A protein surface that mixes hydrophobic side chains with exposed backbone and charged groups poses a chemical problem: a binder must cover the greasy parts without stranding polar atoms away from water. The site here, on peptide deformylase from the Microgenomates group, was such a surface.

Target sequence: MTRIIEEMKKTLIDTTDPKGVGLAAPQVGKPLRIFIAKPTDNSKIMVFINPEIIERSSDLDYVRRPKKSNKASKKLEGCLSLPTIWGPVLRVQSLTLSFLDEKGIKHTKAFKNFMATIIQHEIDHLDGVLFSKRVLEQKGILYKSHKNTKGEDEFEKIEV

Starting minibinder, 64 residues: MTALELLELQIRWILAKFPHLVKNASPEEVDERVEFYSKYYKISEEDARRIIEEERIRFGYQPP

Here is the predicted structure of the unmutated complex.
Amino acid sequence: MTRIIEEMKKTLIDTTDPKGVGLAAPQVGKPLRIFIAKPTDNSKIMVFINPEIIERSSDLDYVRRPKKSNKASKKLEGCLSLPTIWGPVLRVQSLTLSFLDEKGIKHTKAFKNFMATIIQHEIDHLDGVLFSKRVLEQKGILYKSHKNTKGEDEFEKIEV
Amino acid sequence: MTALELLELQIRWILAKFPHLVKNASPEEVDERVEFYSKYYKISEEDARRIIEEERIRFGYQPP
């Protein structure tokens, strides 16, 4: 348990451009119901064991990132284990989550906005559901990114 | 690009990132991972095994 969580933390911290904000145990090859989140550069990594959403709001929106950005991806989800793939997913914008922390202590907490999106994205991973599947279910468009000569992301639609 | 190809992209990324998952895996460990990916991603065991064995070959393993 602790060794797997430390591997997940290292994997998440080692990501750059874009920096990862979440990671689920299946993404490191382990069939465990564990995910971690780091919503901002200054956040400590949060550990969620056996998470269960017990309440959901009714409002749906695309991801609400904590800082405004002119990037084309600001309303798009991505995933560390699907590099260059991006897509918009409607998710509830607040929820109540039951989970165990790294010390095995049970919590029931409300999460909103970016954290709510992260939680739903990572719980989908625990269920074997990629964000790309959610995009297609919602009849959205998937994009593939590449760097232009200025090092900026450009996006091309993927026909699926 | 198909839905299956997106799943393959993710599986191949994981195995390339964590080669120890399959690099020296016993036949039993390979069978267990085939079952895991088949159940988890809801793909056939044939597809899961193909993807895993193709990645093992890229790391220099030769199937018996």

The binder's helix 1 lay against target residues including Q27, S81, L82 and L130, while its helix 3 reached target P26, P31 and G128. Each mutant was compared with the working design, the best one up to that point. All structures were modeled, so every effect on binding is a prediction and not a measurement.

## Mutant 1: L6E, V22L, R33Y

With L6E, V22L and R33Y, predicted affinity fell sharply. Binder L6 had rested on target I85 and R33 had hydrogen-bonded to the backbone of target G29, while V22 had no regular partner. The mutant could not be placed reliably, leaving the cause unresolved.

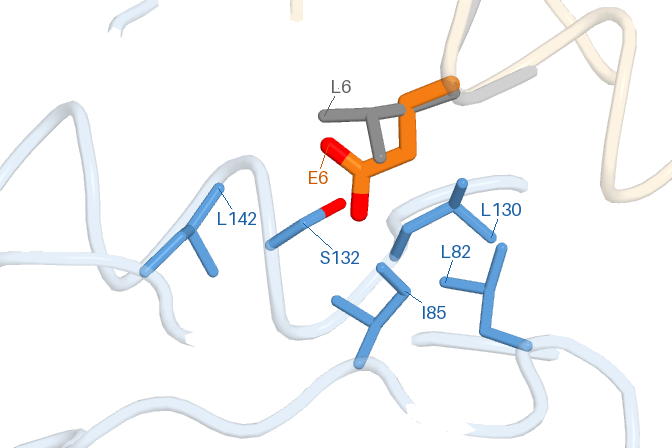
L6E, laid onto the earlier pose, is shown with the old side chain gray, the new one orange and target L82, I85 and L130 blue. These views use one predicted model apiece and draw its polar contacts as dashes; only those that persist from model to model count as bonds in the text.

## Mutant 2: Q10W, R33N

The pair Q10W and R33N ranked worse. Tryptophan in helix 1 spread onto target Q27, C79 and H125 but gave up glutamine's hydrogen bond to target S81, and N33 lost the bond to target G29. Binder M1 and L7 also lost packing. The added bulk apparently did not repay these losses, though neither substitution was tested alone.

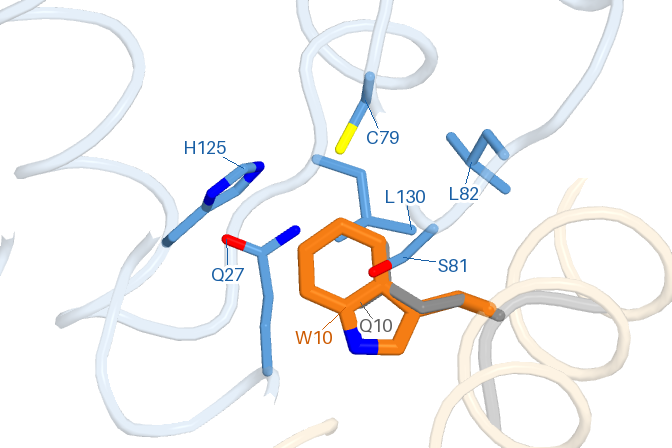
Q10W is shown among target Q27, C79, S81, L82, H125 and L130.

## Mutant 3: L9I

L9I left predicted affinity about the same. Both isomers leaned on target L82 from helix 1, suggesting that this hydrophobic contact was insensitive to where the side chain branched. Leucine stayed.

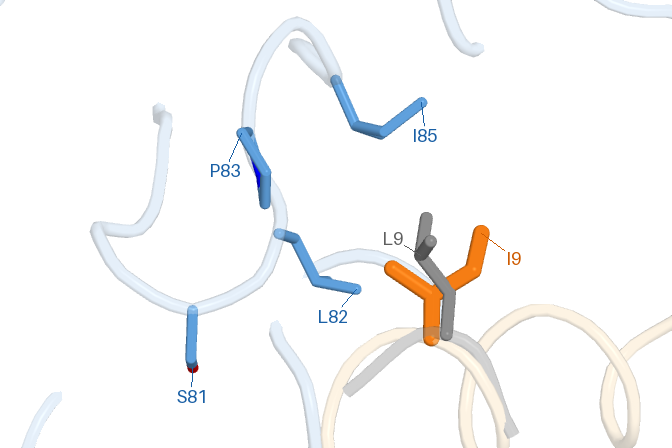
L9I appears beside target S81, L82, P83 and I85.

## Mutant 4: I14T

Predicted affinity rose with I14T, which entered the working design. Isoleucine in helix 1 had simply lain against target Q27. Threonine kept that contact, reached target V28 and hydrogen-bonded to the Q27 backbone. A smaller branched side chain may have fitted this spot better, with possible help from its hydroxyl.

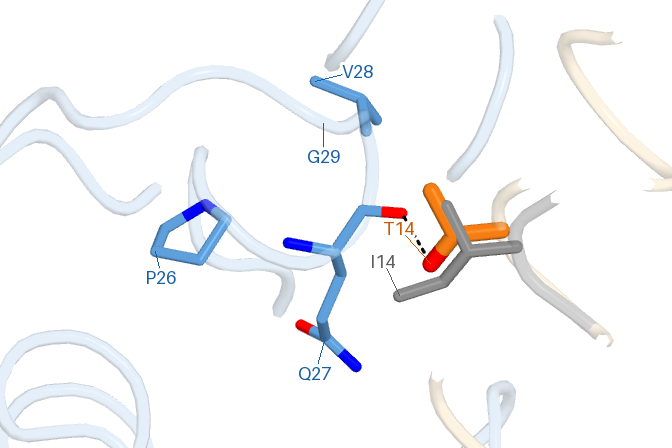
I14T is drawn with target P26, Q27, V28 and G29.

## Mutant 5: L6M, Q10R, T14G

Together, L6M, Q10R and T14G had a strongly negative predicted effect. The replaced helix 1 residues had supplied packing on target I85 and hydrogen bonds to target S81 and Q27. No trustworthy pose emerged to show what survived. Glycine tends to destabilize helices, but that was only one possible cause.

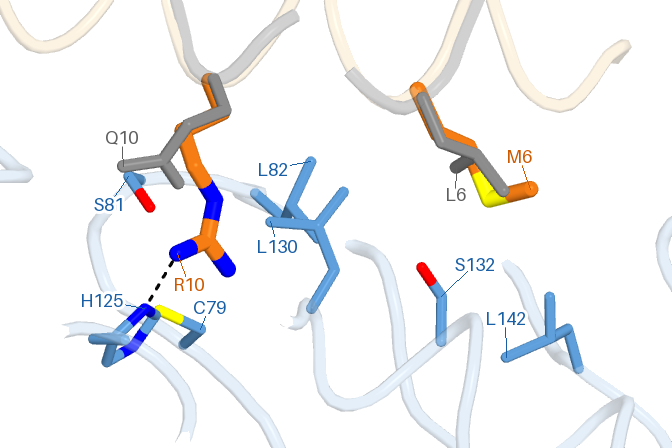
Q10R and L6M are shown with target S81, L82, H125, L130 and S132.

## Mutant 6: F18R

F18R ranked worse. From a binder loop, phenylalanine had covered target E7, T11 and V28. Arginine exchanged that packing for a salt bridge with target E7, while coming close to the positive charge of target K30. Repulsion and lost hydrophobic contact plausibly outweighed the ion pair in this setting.

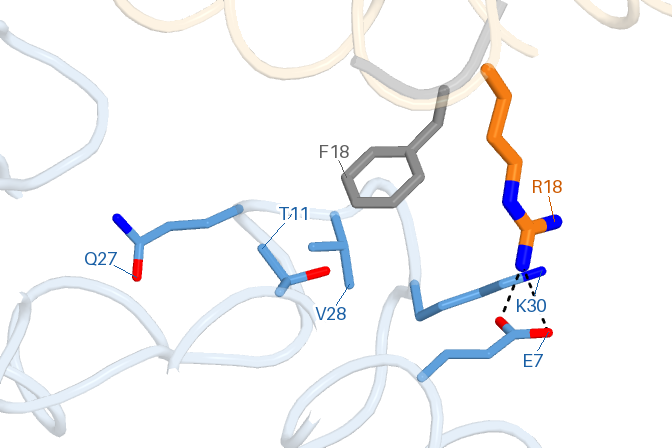
F18R appears with target E7, T11, V28 and K30.

## Mutant 7: L6D, F18Y, Y40F

The predicted effect of L6D, F18Y and Y40F was neutral, and none was kept. Binder D6 traded packing on target I85 for a hydrogen bond to target S132. Y18 bonded to target T11 while still touching V28, and F40 retained ring packing but lost the bond to the backbone of target L126. Gains and losses may have cancelled.

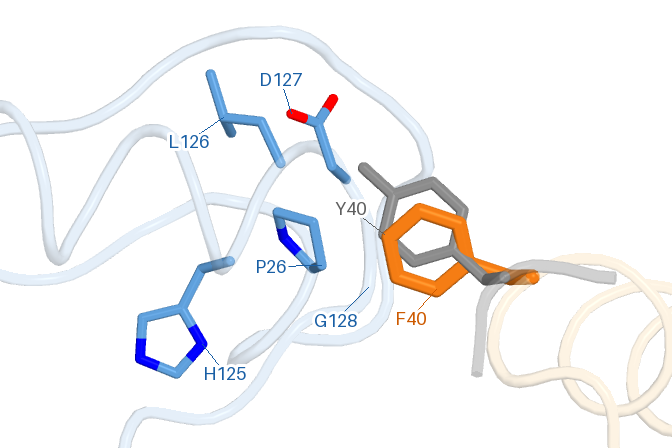
Y40F is shown against target P26, L126, D127 and G128.

## Mutant 8: L6A, H20I

Predicted affinity fell with L6A and H20I. Alanine no longer reached target I85 and only grazed target L82, L130 and S132. Binder H20, in helix 2, had little contact to lose, so reduced packing at position 6 seemed the likelier cause. Unlike aspartate, alanine offered no hydrogen bond in return.

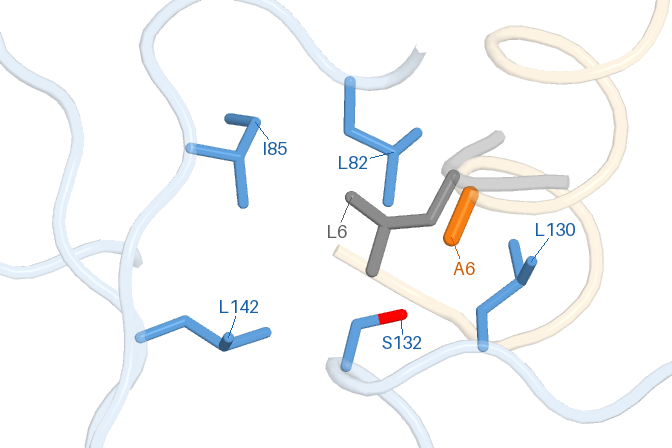
L6A is drawn near target L82, I85, L130 and S132.

## Mutant 9: M1A, Y40V

The mutant carrying M1A and Y40V ranked about level and was set aside. The binder's N-terminus lost its backbone hydrogen bond to target E159, and valine merely brushed target H125 through G128, where tyrosine had packed and bonded. Binder Q10 regained contact with target L82, but the contacts did not really explain this tolerance.

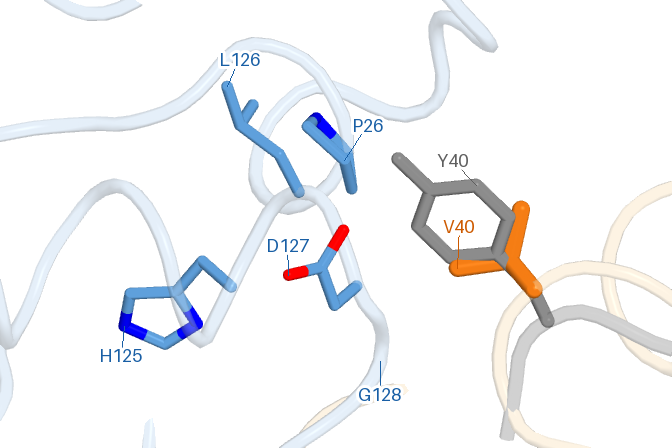
Y40V appears beside target P26 and H125 through G128.

## Mutant 10: Q10H, F18R, Y40H

Q10H, F18R and Y40H had a positive predicted effect, and all were carried forward. Binder H10 preserved the hydrogen bond to target S81 and added packing on S81 and L82. H40 lay where tyrosine had and bonded to the backbone of target H125 and G128. Histidine's compact polar ring can pack and hydrogen-bond at once, which may have suited both places.

Binder R18 again paired with target E7 near K30. Since F18R alone had ranked worse, one or both histidines probably supplied the gain, though neither was isolated.

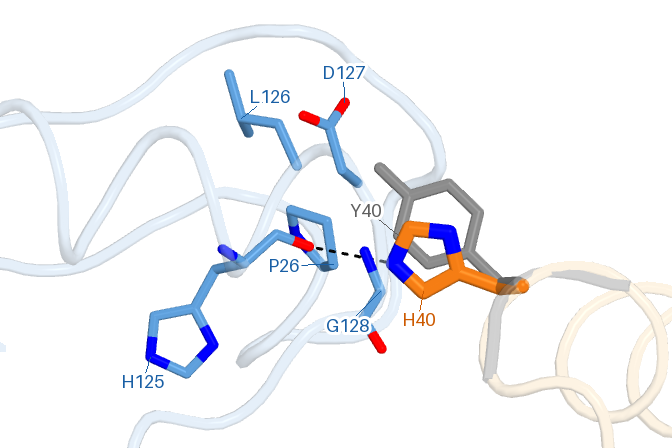
Y40H is shown with target P26, H125, L126, D127 and G128.

## Mutant 11: L7E

Predicted affinity held steady with L7E, and leucine was retained. The helix 1 contact with target L130 dwindled to a light touch, while binder R33 recovered its bond to the backbone of target G29. Either that bond compensated or the leucine had contributed little.

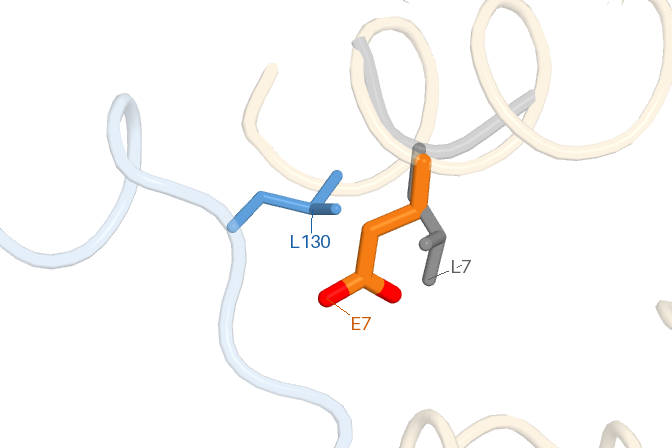
L7E is drawn next to target L130.

## Mutant 12: A3P, L21E

A3P with L21E ranked better, and both joined the working design. Proline, near the start of helix 1 where its ring is readily tolerated, settled onto target V160, which alanine had only skimmed. In helix 2, glutamate replaced a leucine with no regular target contact and formed a salt bridge with target K30. This may also have eased the repulsion between that lysine and binder R18, but the two substitutions' shares were not separated.

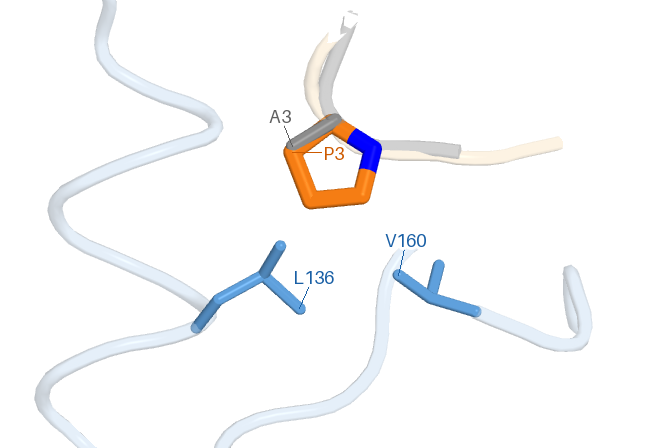
A3P appears with target L136 and V160.

## Mutant 13: Y41S

The predicted effect of Y41S was negative. Tyrosine in helix 3 had lain against target G128, whereas serine made no lasting contact. Neighboring binder H40 lost packing on target L126 and D127 despite gaining a backbone bond, so the large ring may also have helped to seat its neighbor.

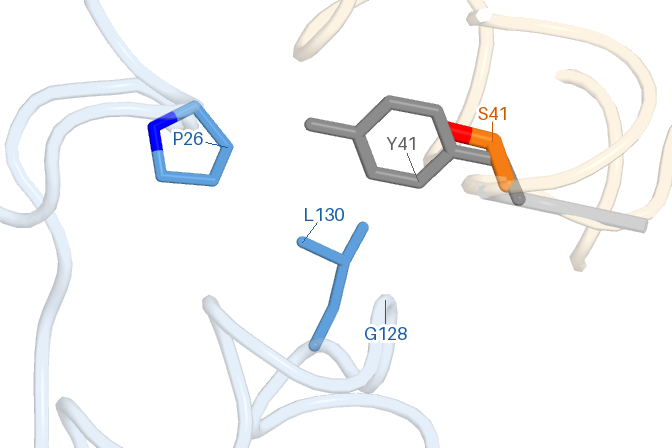
Y41S is shown near target P26, G128 and L130.

## Mutant 14: W13I

Predicted affinity fell steeply with W13I. From helix 1, tryptophan had spanned target Q27, L80, S81 and P83 and hydrogen-bonded to the L80 backbone. Isoleucine reached only S81 and P83, and binder H10 lost its bond to S81 as well. Hydrophobicity alone was evidently insufficient, and the indole's breadth and NH donor probably both mattered.

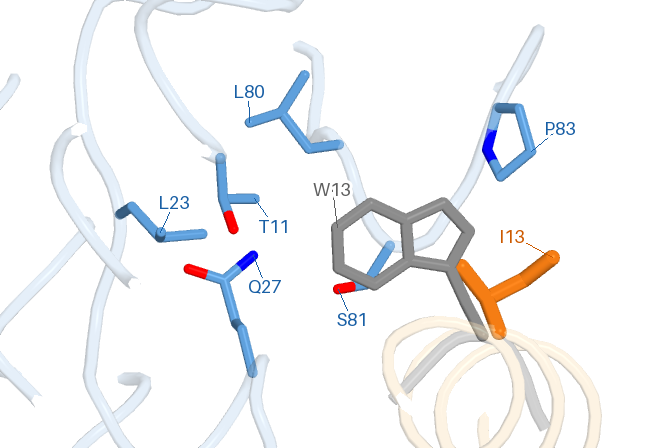
W13I is drawn among target Q27, L80, S81 and P83.

## Mutant 15: H10L, K17S, F36L

The combination of H10L, K17S and F36L ranked far worse. Leucine could not reproduce histidine's side-chain bond to target S81, and the other substitutions shortened residues that had touched target V28 and P31. Several supports may have weakened at once, but the modeled pose was too uncertain to tell.

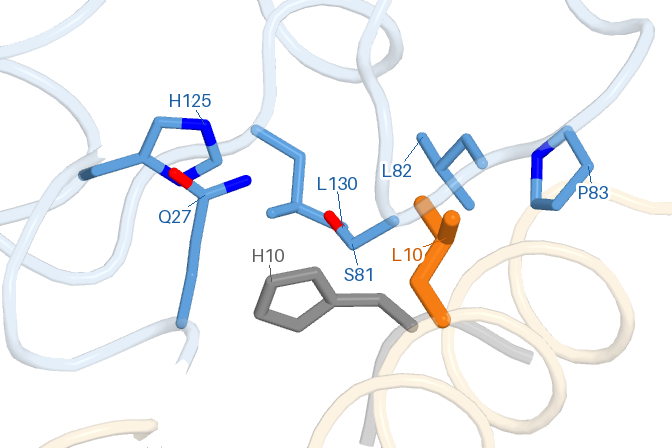
H10L, laid onto the earlier pose, is shown with target S81, L82 and L130.

## Mutant 16: M1Y, L6W, W13Y

For M1Y, L6W and W13Y, the predicted effect was large and negative. Binder W6 found broad contact with target S132, L136, L142, I158 and V160, but Y1 lost the backbone bond to target E159 and binder P3 came off V160. Y13 kept only target L80 and S81, without the hydrogen bond. Given W13I, losing the indole was a likely contributor, although disruption near the N-terminus could not be excluded.

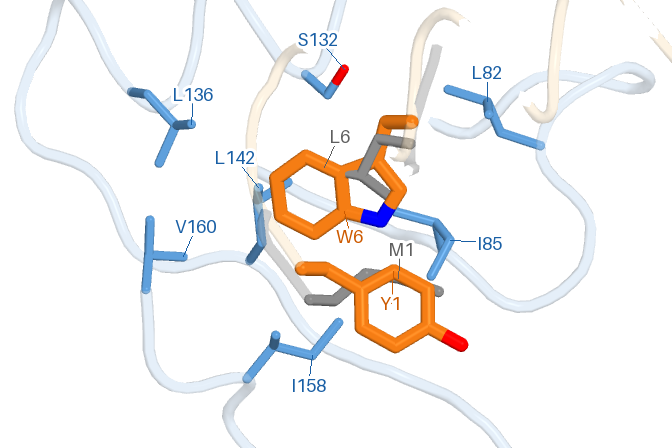
L6W and M1Y appear with target I85, S132, L136, L142, I158 and V160.

## Mutant 17: M1L, T14V

M1L and T14V left predicted affinity essentially unchanged and were not adopted. Binder L1 kept the backbone bond to target E159 and touched I158, while binder P3 lost target V160. Valine sat on target Q27 just as threonine did, whose earlier hydrogen bond was already absent from the working design. Size may therefore have mattered more than the hydroxyl at position 14.

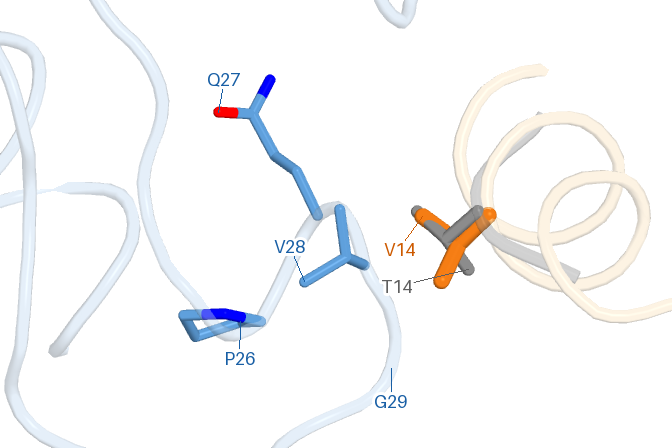
T14V is shown beside target P26, Q27, V28 and G29.

## Mutant 18: Y37N

Y37N ranked about the same, so tyrosine stayed. This helix 3 residue had only grazed target G29, and asparagine made no consistent contact, as might be expected of a position at the rim of the interface.

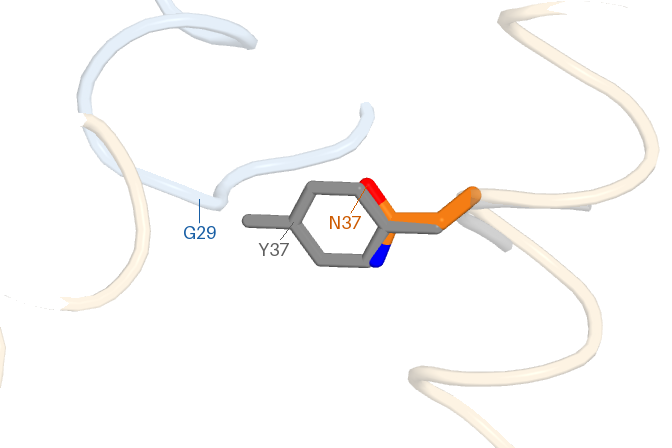
Y37N is drawn with target G29.

## What the predictions favored

The best design overall was mutant 12, which carried A3P, Q10H, I14T, F18R, L21E and Y40H. It ranked far better than the start, and its interface was predicted with confidence.

Final sequence: MTPLELLELHIRWTLAKRPHEVKNASPEEVDERVEFYSKHYKISEEDARRIIEEERIRFGYQPP

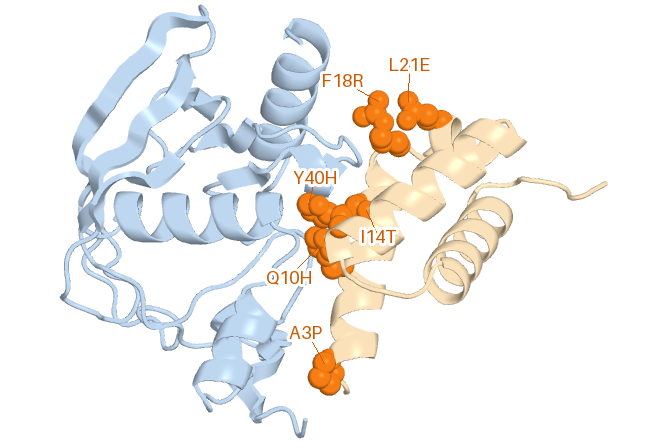
The final complex is shown with the target pale blue, the binder pale orange and the side chains that differ from the start as orange spheres.

The predictions favored an interface centered on binder helix 1. The clearest preference was for tryptophan at position 13, covering the target's L80 to P83 loop and bonding to its backbone. Position 10 did best with a moderately sized polar residue able to bond to target S81, and position 14 with a small branched one against target Q27. Position 6 appeared to need either leucine's packing on target I85 or a compensating hydrogen bond.

In helix 3, the favored arrangement was a large ring at position 41 over target G128, beside a histidine at the more tolerant position 40. At the edges, the best design placed proline against target V160, and arginine and glutamate opposite target E7 and K30, respectively. Binder positions 7, 9 and 37 each accepted the one substitution tried.

The predictions argued against shrinking binder W13 or Y41, and against bringing a positive charge near target K30 as a lone change. Less certainly, because the evidence came from combined substitutions, they also disfavored giving up the hydrogen bond to target S81 for more hydrophobic bulk.